# Reading the interface of a transposase minibinder

The target is a transposase from Pseudomonadota.

Target sequence: MLRPTGWWLAVKPIDLRCGMDRLLVLVQTQFGRDGFDGAAYAFRNRSGTRLKVLCADAQGVWLCTRRLHRGQFVWPRAGAELFTVSTEQFEWLIAGVDWQRLSARIEDVPRLV

Starting minibinder: NSDDEFEIVFWSGHPLSFNQAIILRALLSVGYKSGSKSVRITMYDPDNLDDYLIIDLTREELKEVQSEEKFNELKDEMDKWIDERNQ

Folding the sequences together gives this model.
């Protein structure tokens, strides 16, 4: 099974009205990363009702948006600026599920194939 | 629910990288599993923003692309569109 090399959550909320260029600058200036490494960087607004996912490499840029009609995306509160998740955790996060509660046992045994 | 749709926007002058294809597949899976009635994929050529491709997937098509075969057909369509602009 192929797996992504990285799914990163920006722990602090941002103003999501910015486009892909501003998000790339944010990755570079706030996280000290190129941003064109093929990893996915997910951002939420302050209320936690909107999500953007940025993925960029030398060949292109994805920008995905998701809005919740009700509730909030469940987001980590760790002290680090970036938090990594598995593909399954990312799927749960986007669906609006409490992936941290569901993930407690799964994070003990990451799987690579 | 006014937000039943997933909107996916892609800027690329090149075919999808391995990681970008995985992200797209994961987003389509979430769209399907969340009960979305449709997904819109909009692709832009970063060198010509007036030229774009829109792919609208109905819920039935969203279910079909959960298979690797149908996903690869979708990816090939997206890659072909990009390649045609780079000639």
């Amino acid at each position: 099974m192929l797996r992504p090399t990285g799914w990163w959550l920006a722990v602090k909320p941002i103003d999501l009205r910015c486009g892909m260029d501003r998000l790339l600058v944010l990755v570079q200036t706030q996280f000290g990363r190129d941003g064109f490494d093929g990893a996915a960087y997910a951002f939420r607004n302050r209320s936690g009702t909107r999500l953007k996912v940025l993925c960029a490499d030398a060949q292109g840029v994805w920008l995905c948006t998701r809005r919740l009609h009700r509730g909030q995306f469940v987001w980590p509160r760790a002290g680090a600026e970036l938090f990594t998740v598995s593909t399954e955790q990312f799927e749960w996060l986007i669906a609006g599920v409490d992936w941290q509660r569901l993930s407690a046992r799964i994070e003990d045994v990451p799987r690579l194939v | 629910n006014s937000d039943d749709e997933f909107e996916i926007v892609f800027w690329s002058g090149h075919p999808l990288s391995f990681n970008q294809a995985i992200i797209l597949r994961a987003l389509l899976s979430v769209g399907y599993k969340s009960g979305s009635k449709s997904v819109r994929i909009t692709m832009y050529d970063p060198d010509n923003l007036d030229d774009y491709l829109i792919i609208d997937l109905t819920r039935e098509e969203l279910k079909e692309v959960q298979s690797e075969e149908k996903f690869n057909e979708l990816k090939d369509e997206m890659d072909k569109w990009i390649d045609e602009r780079n000639q």

All structures and effects on binding described here come from computation, not from measurement.

## The first strand and the helix

The first step is V9G+L16H. V9, in the binder's first strand, pairs its backbone with target L63, and L16, in the following loop, rests on target W62. Predicted affinity falls, and the starting design remains the current lead. The variant has no reliably modelled pose, so contacts cannot explain the result. Glycine may loosen the strand, or histidine may suit target W62 less well than leucine.

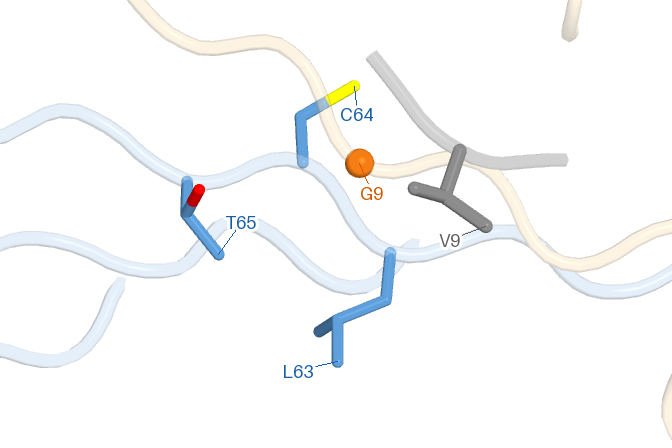
V9G near target L63, C64 and T65, with the old side chain gray, the new one orange and target residues blue. Here and below, any dashes link polar atoms that lie close in one sampled model; the text goes by what most predictions agree on, which may be fewer bonds.

Step two, V9E+F10G, changes the same valine and its neighbor F10, which lies against target V61 and W62. The design is predicted to bind much more tightly and becomes the current lead. E9 keeps the backbone pairing and reaches target M20, while G10 makes only glancing contact. Binder W11, S17 and Q20 gain contacts at target Q59 or G60. Removing the ring may let the binder settle closer, though neither replacement is tested alone.

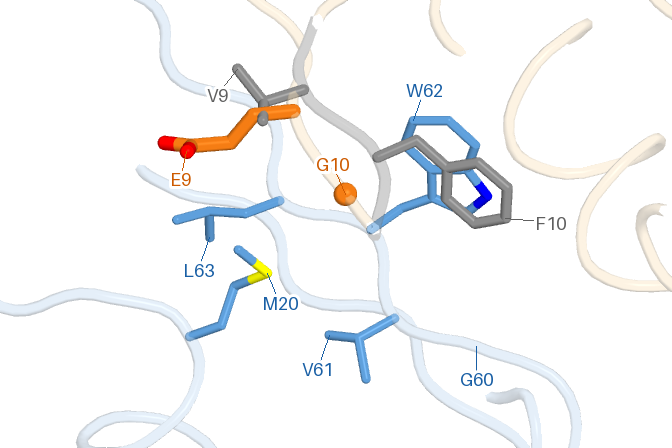
V9E+F10G beside target M20, V61, W62 and L63.

Next comes S12H+I22G+V30M. Strand residue S12 hydrogen-bonds to the backbone of target Q59. In the binder's helix, I22 touches target L2 and R3, and V30 touches target E91 and I94. Predicted affinity rises sharply, and all three replacements are carried forward. H12 lies against target G60 and W62 and bonds to the backbone of V61, G22 only grazes target L2, and M30 extends to target W7 and F90. Fuller packing at positions 12 and 30 plausibly helps, but their shares cannot be separated.

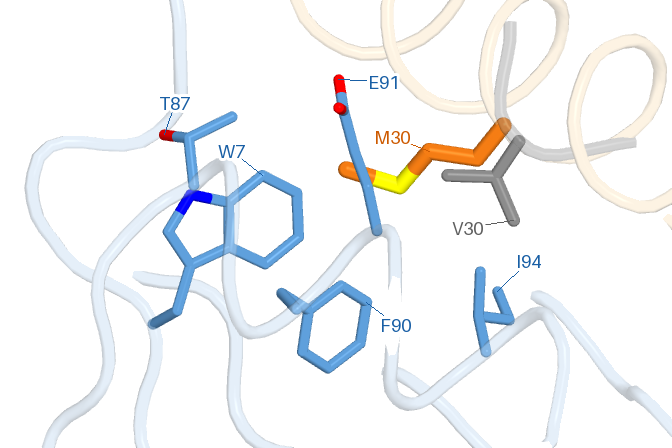
V30M among target W7, F90, E91 and I94.

M30L revisits the methionine that contacts target W7, F90, E91 and I94. This variant is expected to be a stronger binder and becomes the current lead. Leucine touches the same residues, while binder K33 gains contact with target E91 and binder S34 loses a hydrogen bond to target R66. Being less flexible than methionine, leucine may fill this largely hydrophobic patch at a lower entropic cost.

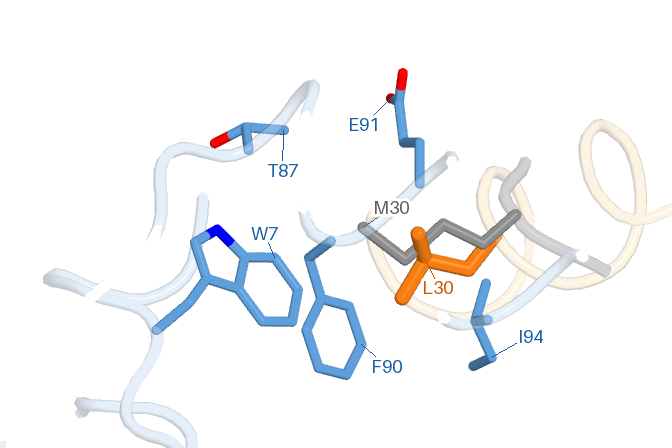
M30L with target W7, F90, E91 and I94.

## Side chains facing the target's N-terminus and sheet

F18Y adds a hydroxyl to a helix residue that touches target M1. Predicted affinity is essentially unchanged, so F18 stays. The tyrosine and binder N19 now contact target L2, probably exchanging one peripheral contact for others of similar worth.

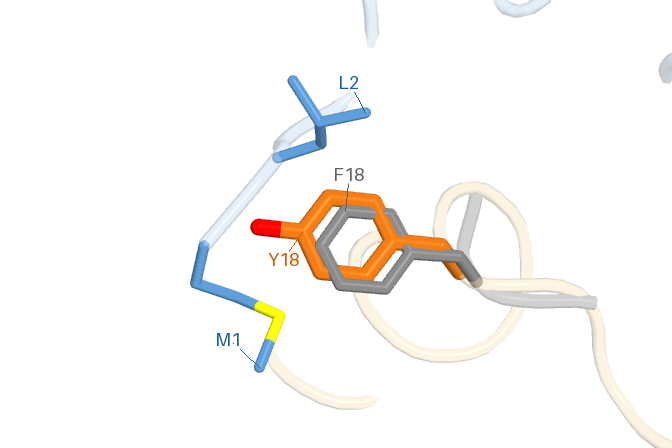
F18Y beside target M1 and L2.

Step six is F6D+E7K+L24K. In the strand, F6 nestles against target C64, R66 and I94, and E7 pairs its backbone with target T65. Helix residue L24 meets target W62. The variant is predicted to bind far more weakly and is set aside. No dependable pose emerges. Putting charges at two hydrophobic contacts is a likely cause, although the step isolates none of its replacements.

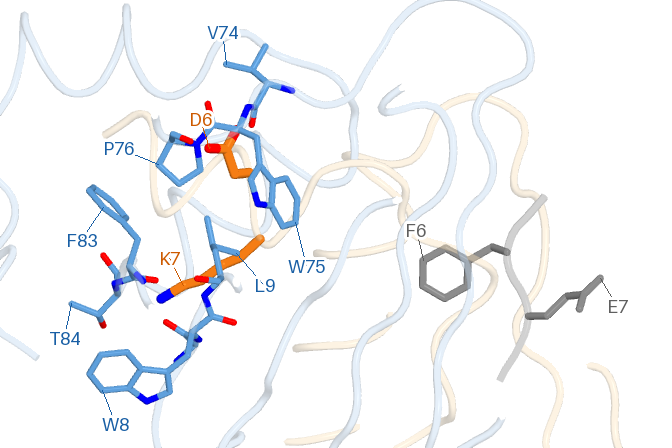
F6D+E7K laid onto the earlier design's pose, with target W7, W8, L9, V74 and W75 among the residues drawn.

Q20W replaces a helix glutamine that hydrogen-bonds to target D57, W62 and the backbone of G60. Predicted affinity falls steeply, and the current lead keeps Q20. Tryptophan retains only packing against target W62, and binder W11 and H12 lose contacts too. The glutamine amide can both donate and accept hydrogen bonds, an arrangement the bulky indole apparently cannot reproduce here.

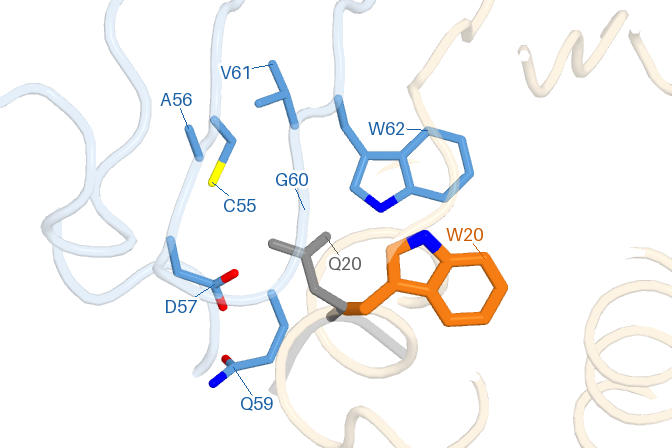
Q20W near target D57, G60 and W62.

F6V changes only the strand phenylalanine that sits against target C64, R66 and I94. The result is expected to be a much weaker binder and is dropped. Valine reaches only target R66, and binder S36 loses its hydrogen bond to that arginine. Valine is hydrophobic and well suited to strands, which suggests that this position also needs the ring's size and reach.

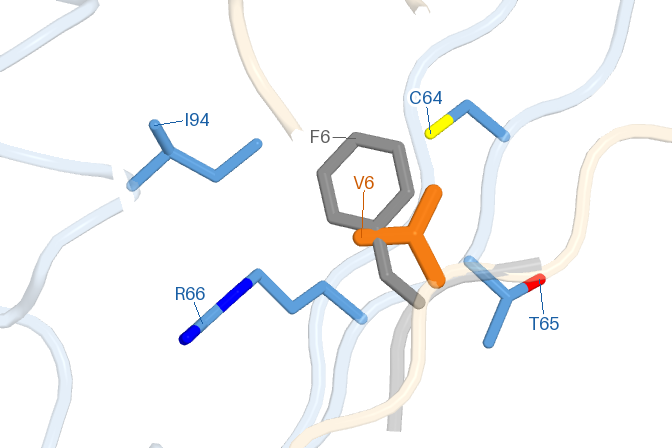
F6V beside target C64, R66 and I94.

## The binder's N-terminal loop and the strand pairing

D4E lengthens a loop aspartate that forms a salt bridge with target R66, touches L68 and bonds to the backbone of H69. Predicted affinity holds about level, and D4 is retained. Glutamate keeps only the contact with target L68, so the salt bridge and hydrogen bond appear dispensable in this setting.

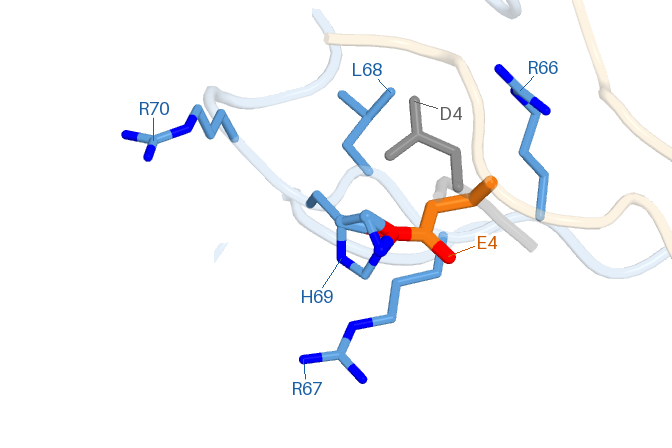
D4E near target R66, L68 and H69.

W11F shrinks a strand residue that covers target M20, V61 and L63 and pairs its backbone with V61. The variant is predicted to bind about as tightly as the current lead, which keeps W11. Phenylalanine gives up target L63 but preserves the rest, so a smaller aromatic ring seems sufficient.

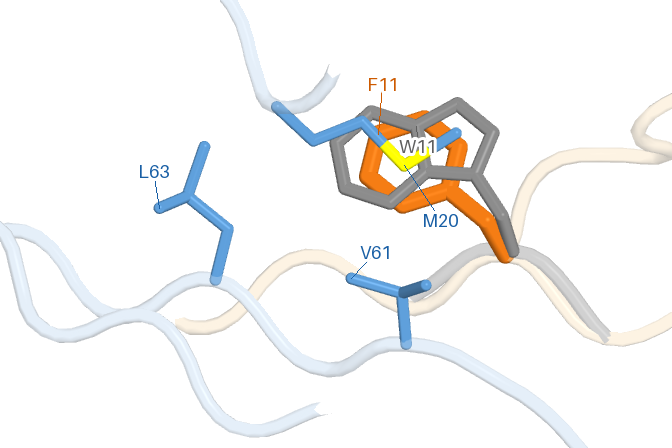
W11F against target M20, V61 and L63.

E9P alters the strand residue whose backbone pairs with target L63. Predicted affinity falls a long way, and E9 stays. The binder can no longer be placed with confidence. Proline lacks an amide hydrogen and restricts the backbone, so it probably disrupts the pairing between the two proteins' strands.

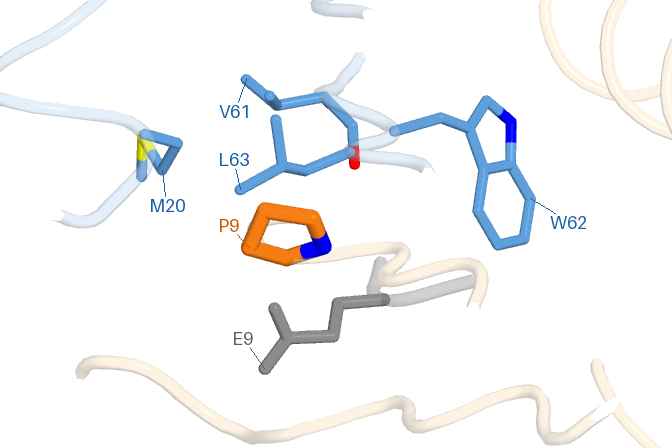
E9P laid onto the earlier design's pose, with target M20, V61, W62 and L63.

D3Y replaces a loop residue that touches target H69. There is little change in predicted affinity, and the replacement is not kept. Tyrosine merely brushes target R67, suggesting that its ring finds no pocket this close to the end of the chain.

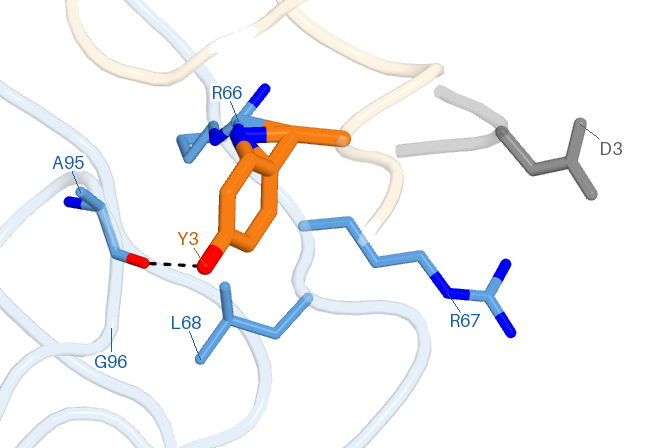
D3Y near target R66, R67 and L68, with the old binder laid onto the new pose.

D4I returns to the aspartate that engages target R66, L68 and H69. This design is predicted to bind more weakly, leaving the current lead in place. Isoleucine makes no lasting contact, and the strand's contacts shift, with binder H12 losing its bond to target V61. Since glutamate is tolerated without the salt bridge, the cost more likely comes from losing polarity or the remaining contact with target L68.

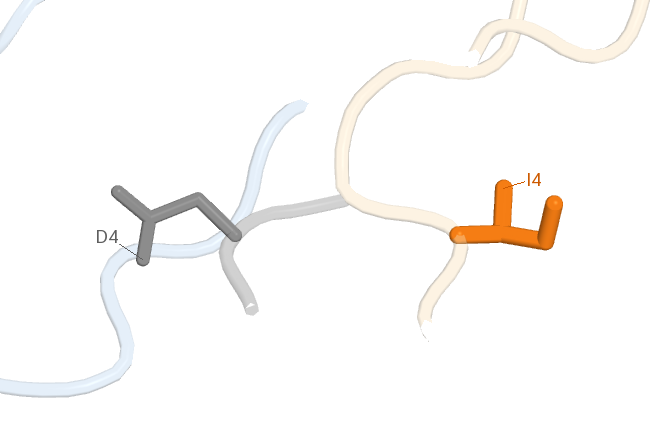
D4I with the old binder laid onto the new pose and no target residue close enough to draw.

## Along the helix and the neighboring strand

N19R lengthens a helix residue that only skims target D57. Predicted affinity stays much the same, so N19 remains. Arginine reaches target L2 and D57 but forms no salt bridge. The cost of ordering its long side chain may offset the added contact.

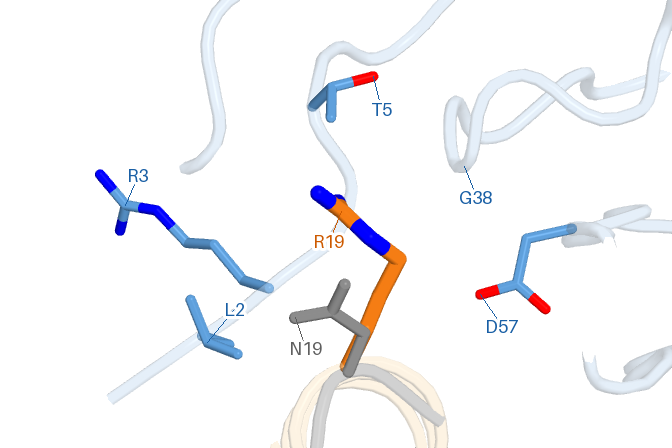
N19R near target L2, R3 and D57.

E7L changes a strand residue that meets target T65 through backbone hydrogen bonding. The variant is expected to be a comparable binder and is not adopted. Leucine keeps the same pairing, so the side chain here seems to matter little.

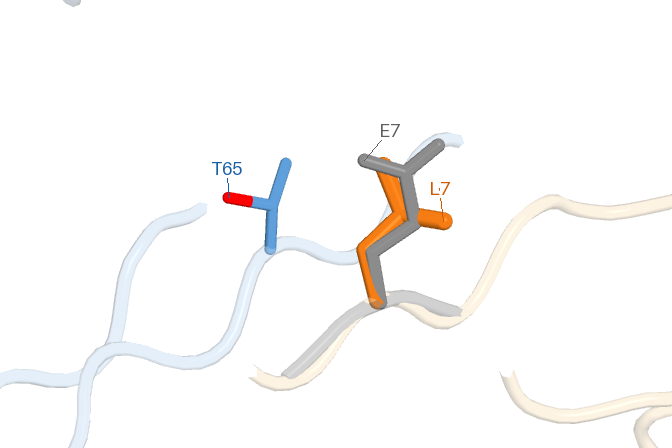
E7L opposite target T65.

Step sixteen is E9N+Q20M+L30V. E9 pairs with target L63, Q20 hydrogen-bonds to target D57, G60 and W62, and L30 contacts target W7, F90, E91 and I94. Predicted affinity falls sharply, and none of the replacements is kept. N9 preserves the pairing. The new methionine fits against the same region but lacks glutamine's side-chain hydrogen bonds, and V30 no longer reaches target W7. Both losses agree with earlier steps, though the blame cannot be apportioned.

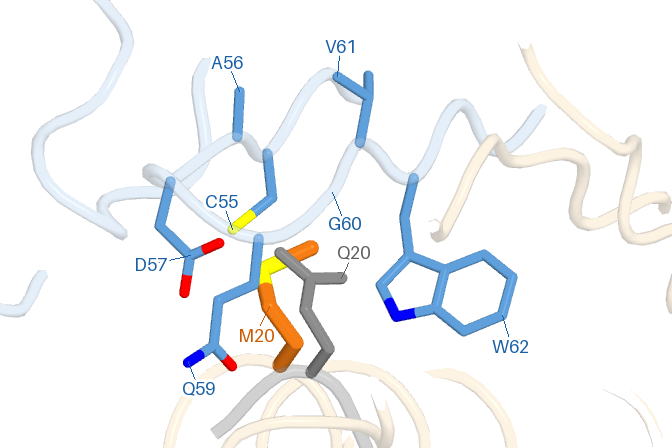
Q20M among target D57, G60, V61 and W62.

W11L+L30W exchanges residue types between two sites: W11 on target M20, V61 and L63, and L30 on target W7, F90, E91 and I94. The design is expected to be a far weaker binder and is set aside. L11 keeps its backbone pairing, but its side chain touches only target M20. Binder W30 and K33 lose target E91, and binder F6 loses target I94. Tryptophan may crowd its neighbors, leucine may cover too little surface, or both.

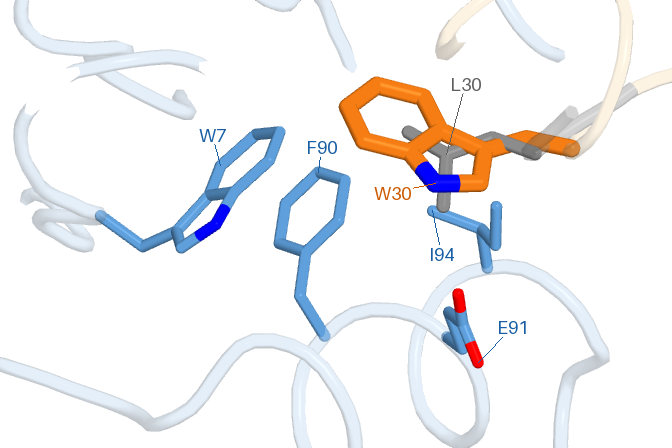
L30W with target W7, F90, E91 and I94.

L16D+K33Q changes the loop leucine on target W62 and the helix lysine that forms a salt bridge with target E91. The variant is predicted to bind more weakly, so the current lead stands. D16 has no stable contact, Q33 touches target E91 without the charge pairing, and binder W11 loses target M20 and L63. Either the lost hydrophobic cover or the lost salt bridge could be responsible.

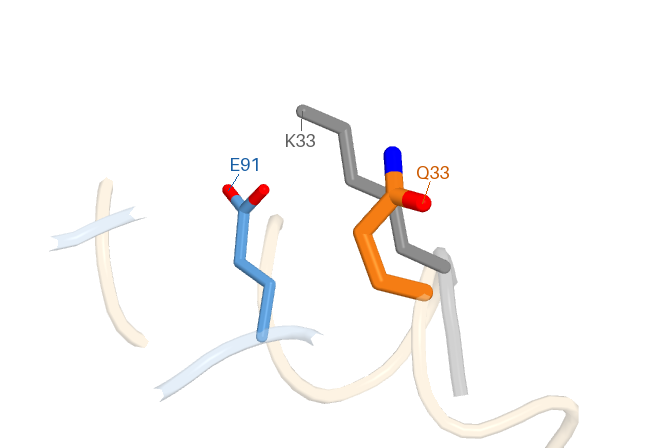
K33Q beside target E91.

## The whole interface

The best design overall comes from step four. It carries V9E+F10G+S12H+I22G+V30L and is predicted to bind far more tightly than the start.

Final sequence: NSDDEFEIEGWHGHPLSFNQAGILRALLSLGYKSGSKSVRITMYDPDNLDDYLIIDLTREELKEVQSEEKFNELKDEMDKWIDERNQ

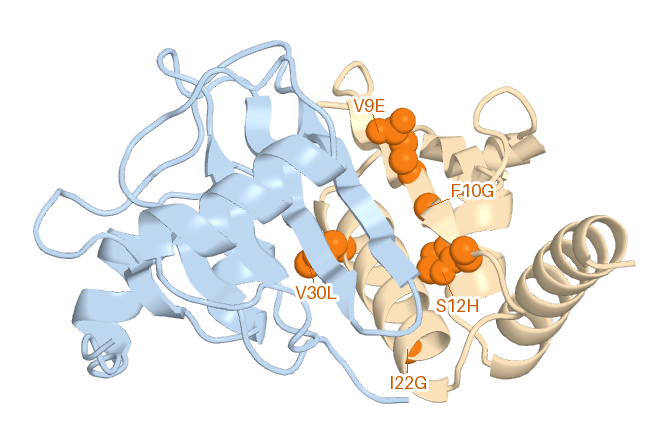
The final complex, with the target pale blue, the binder pale orange and side chains that differ from the start as orange spheres.

The predictions favor a binder strand whose backbone pairs with target R67, T65, L63 and V61 through positions 5, 7, 9 and 11. Along it, they favor a large hydrophobic ring at position 6 and an aromatic residue at 11, either tryptophan or phenylalanine. In the binder's helix, they favor glutamine at 20, hydrogen-bonding to target D57, G60 and W62, and leucine at 30, against target W7, F90 and I94. Support for binder E9, G10, H12 and G22, hydrophobic residues at 16 and 24, and a positive charge at 33 comes only from combined replacements.

Binder positions 3, 7, 18 and 19 tolerate the single replacements tried, and position 4 accepts either acidic residue. The predictions argue against proline in the paired strand, a small side chain at 6, isoleucine at 4 and loss of the amide at 20. Less directly, they also disfavor charges at hydrophobic contacts and a residue at 30 much smaller or larger than leucine.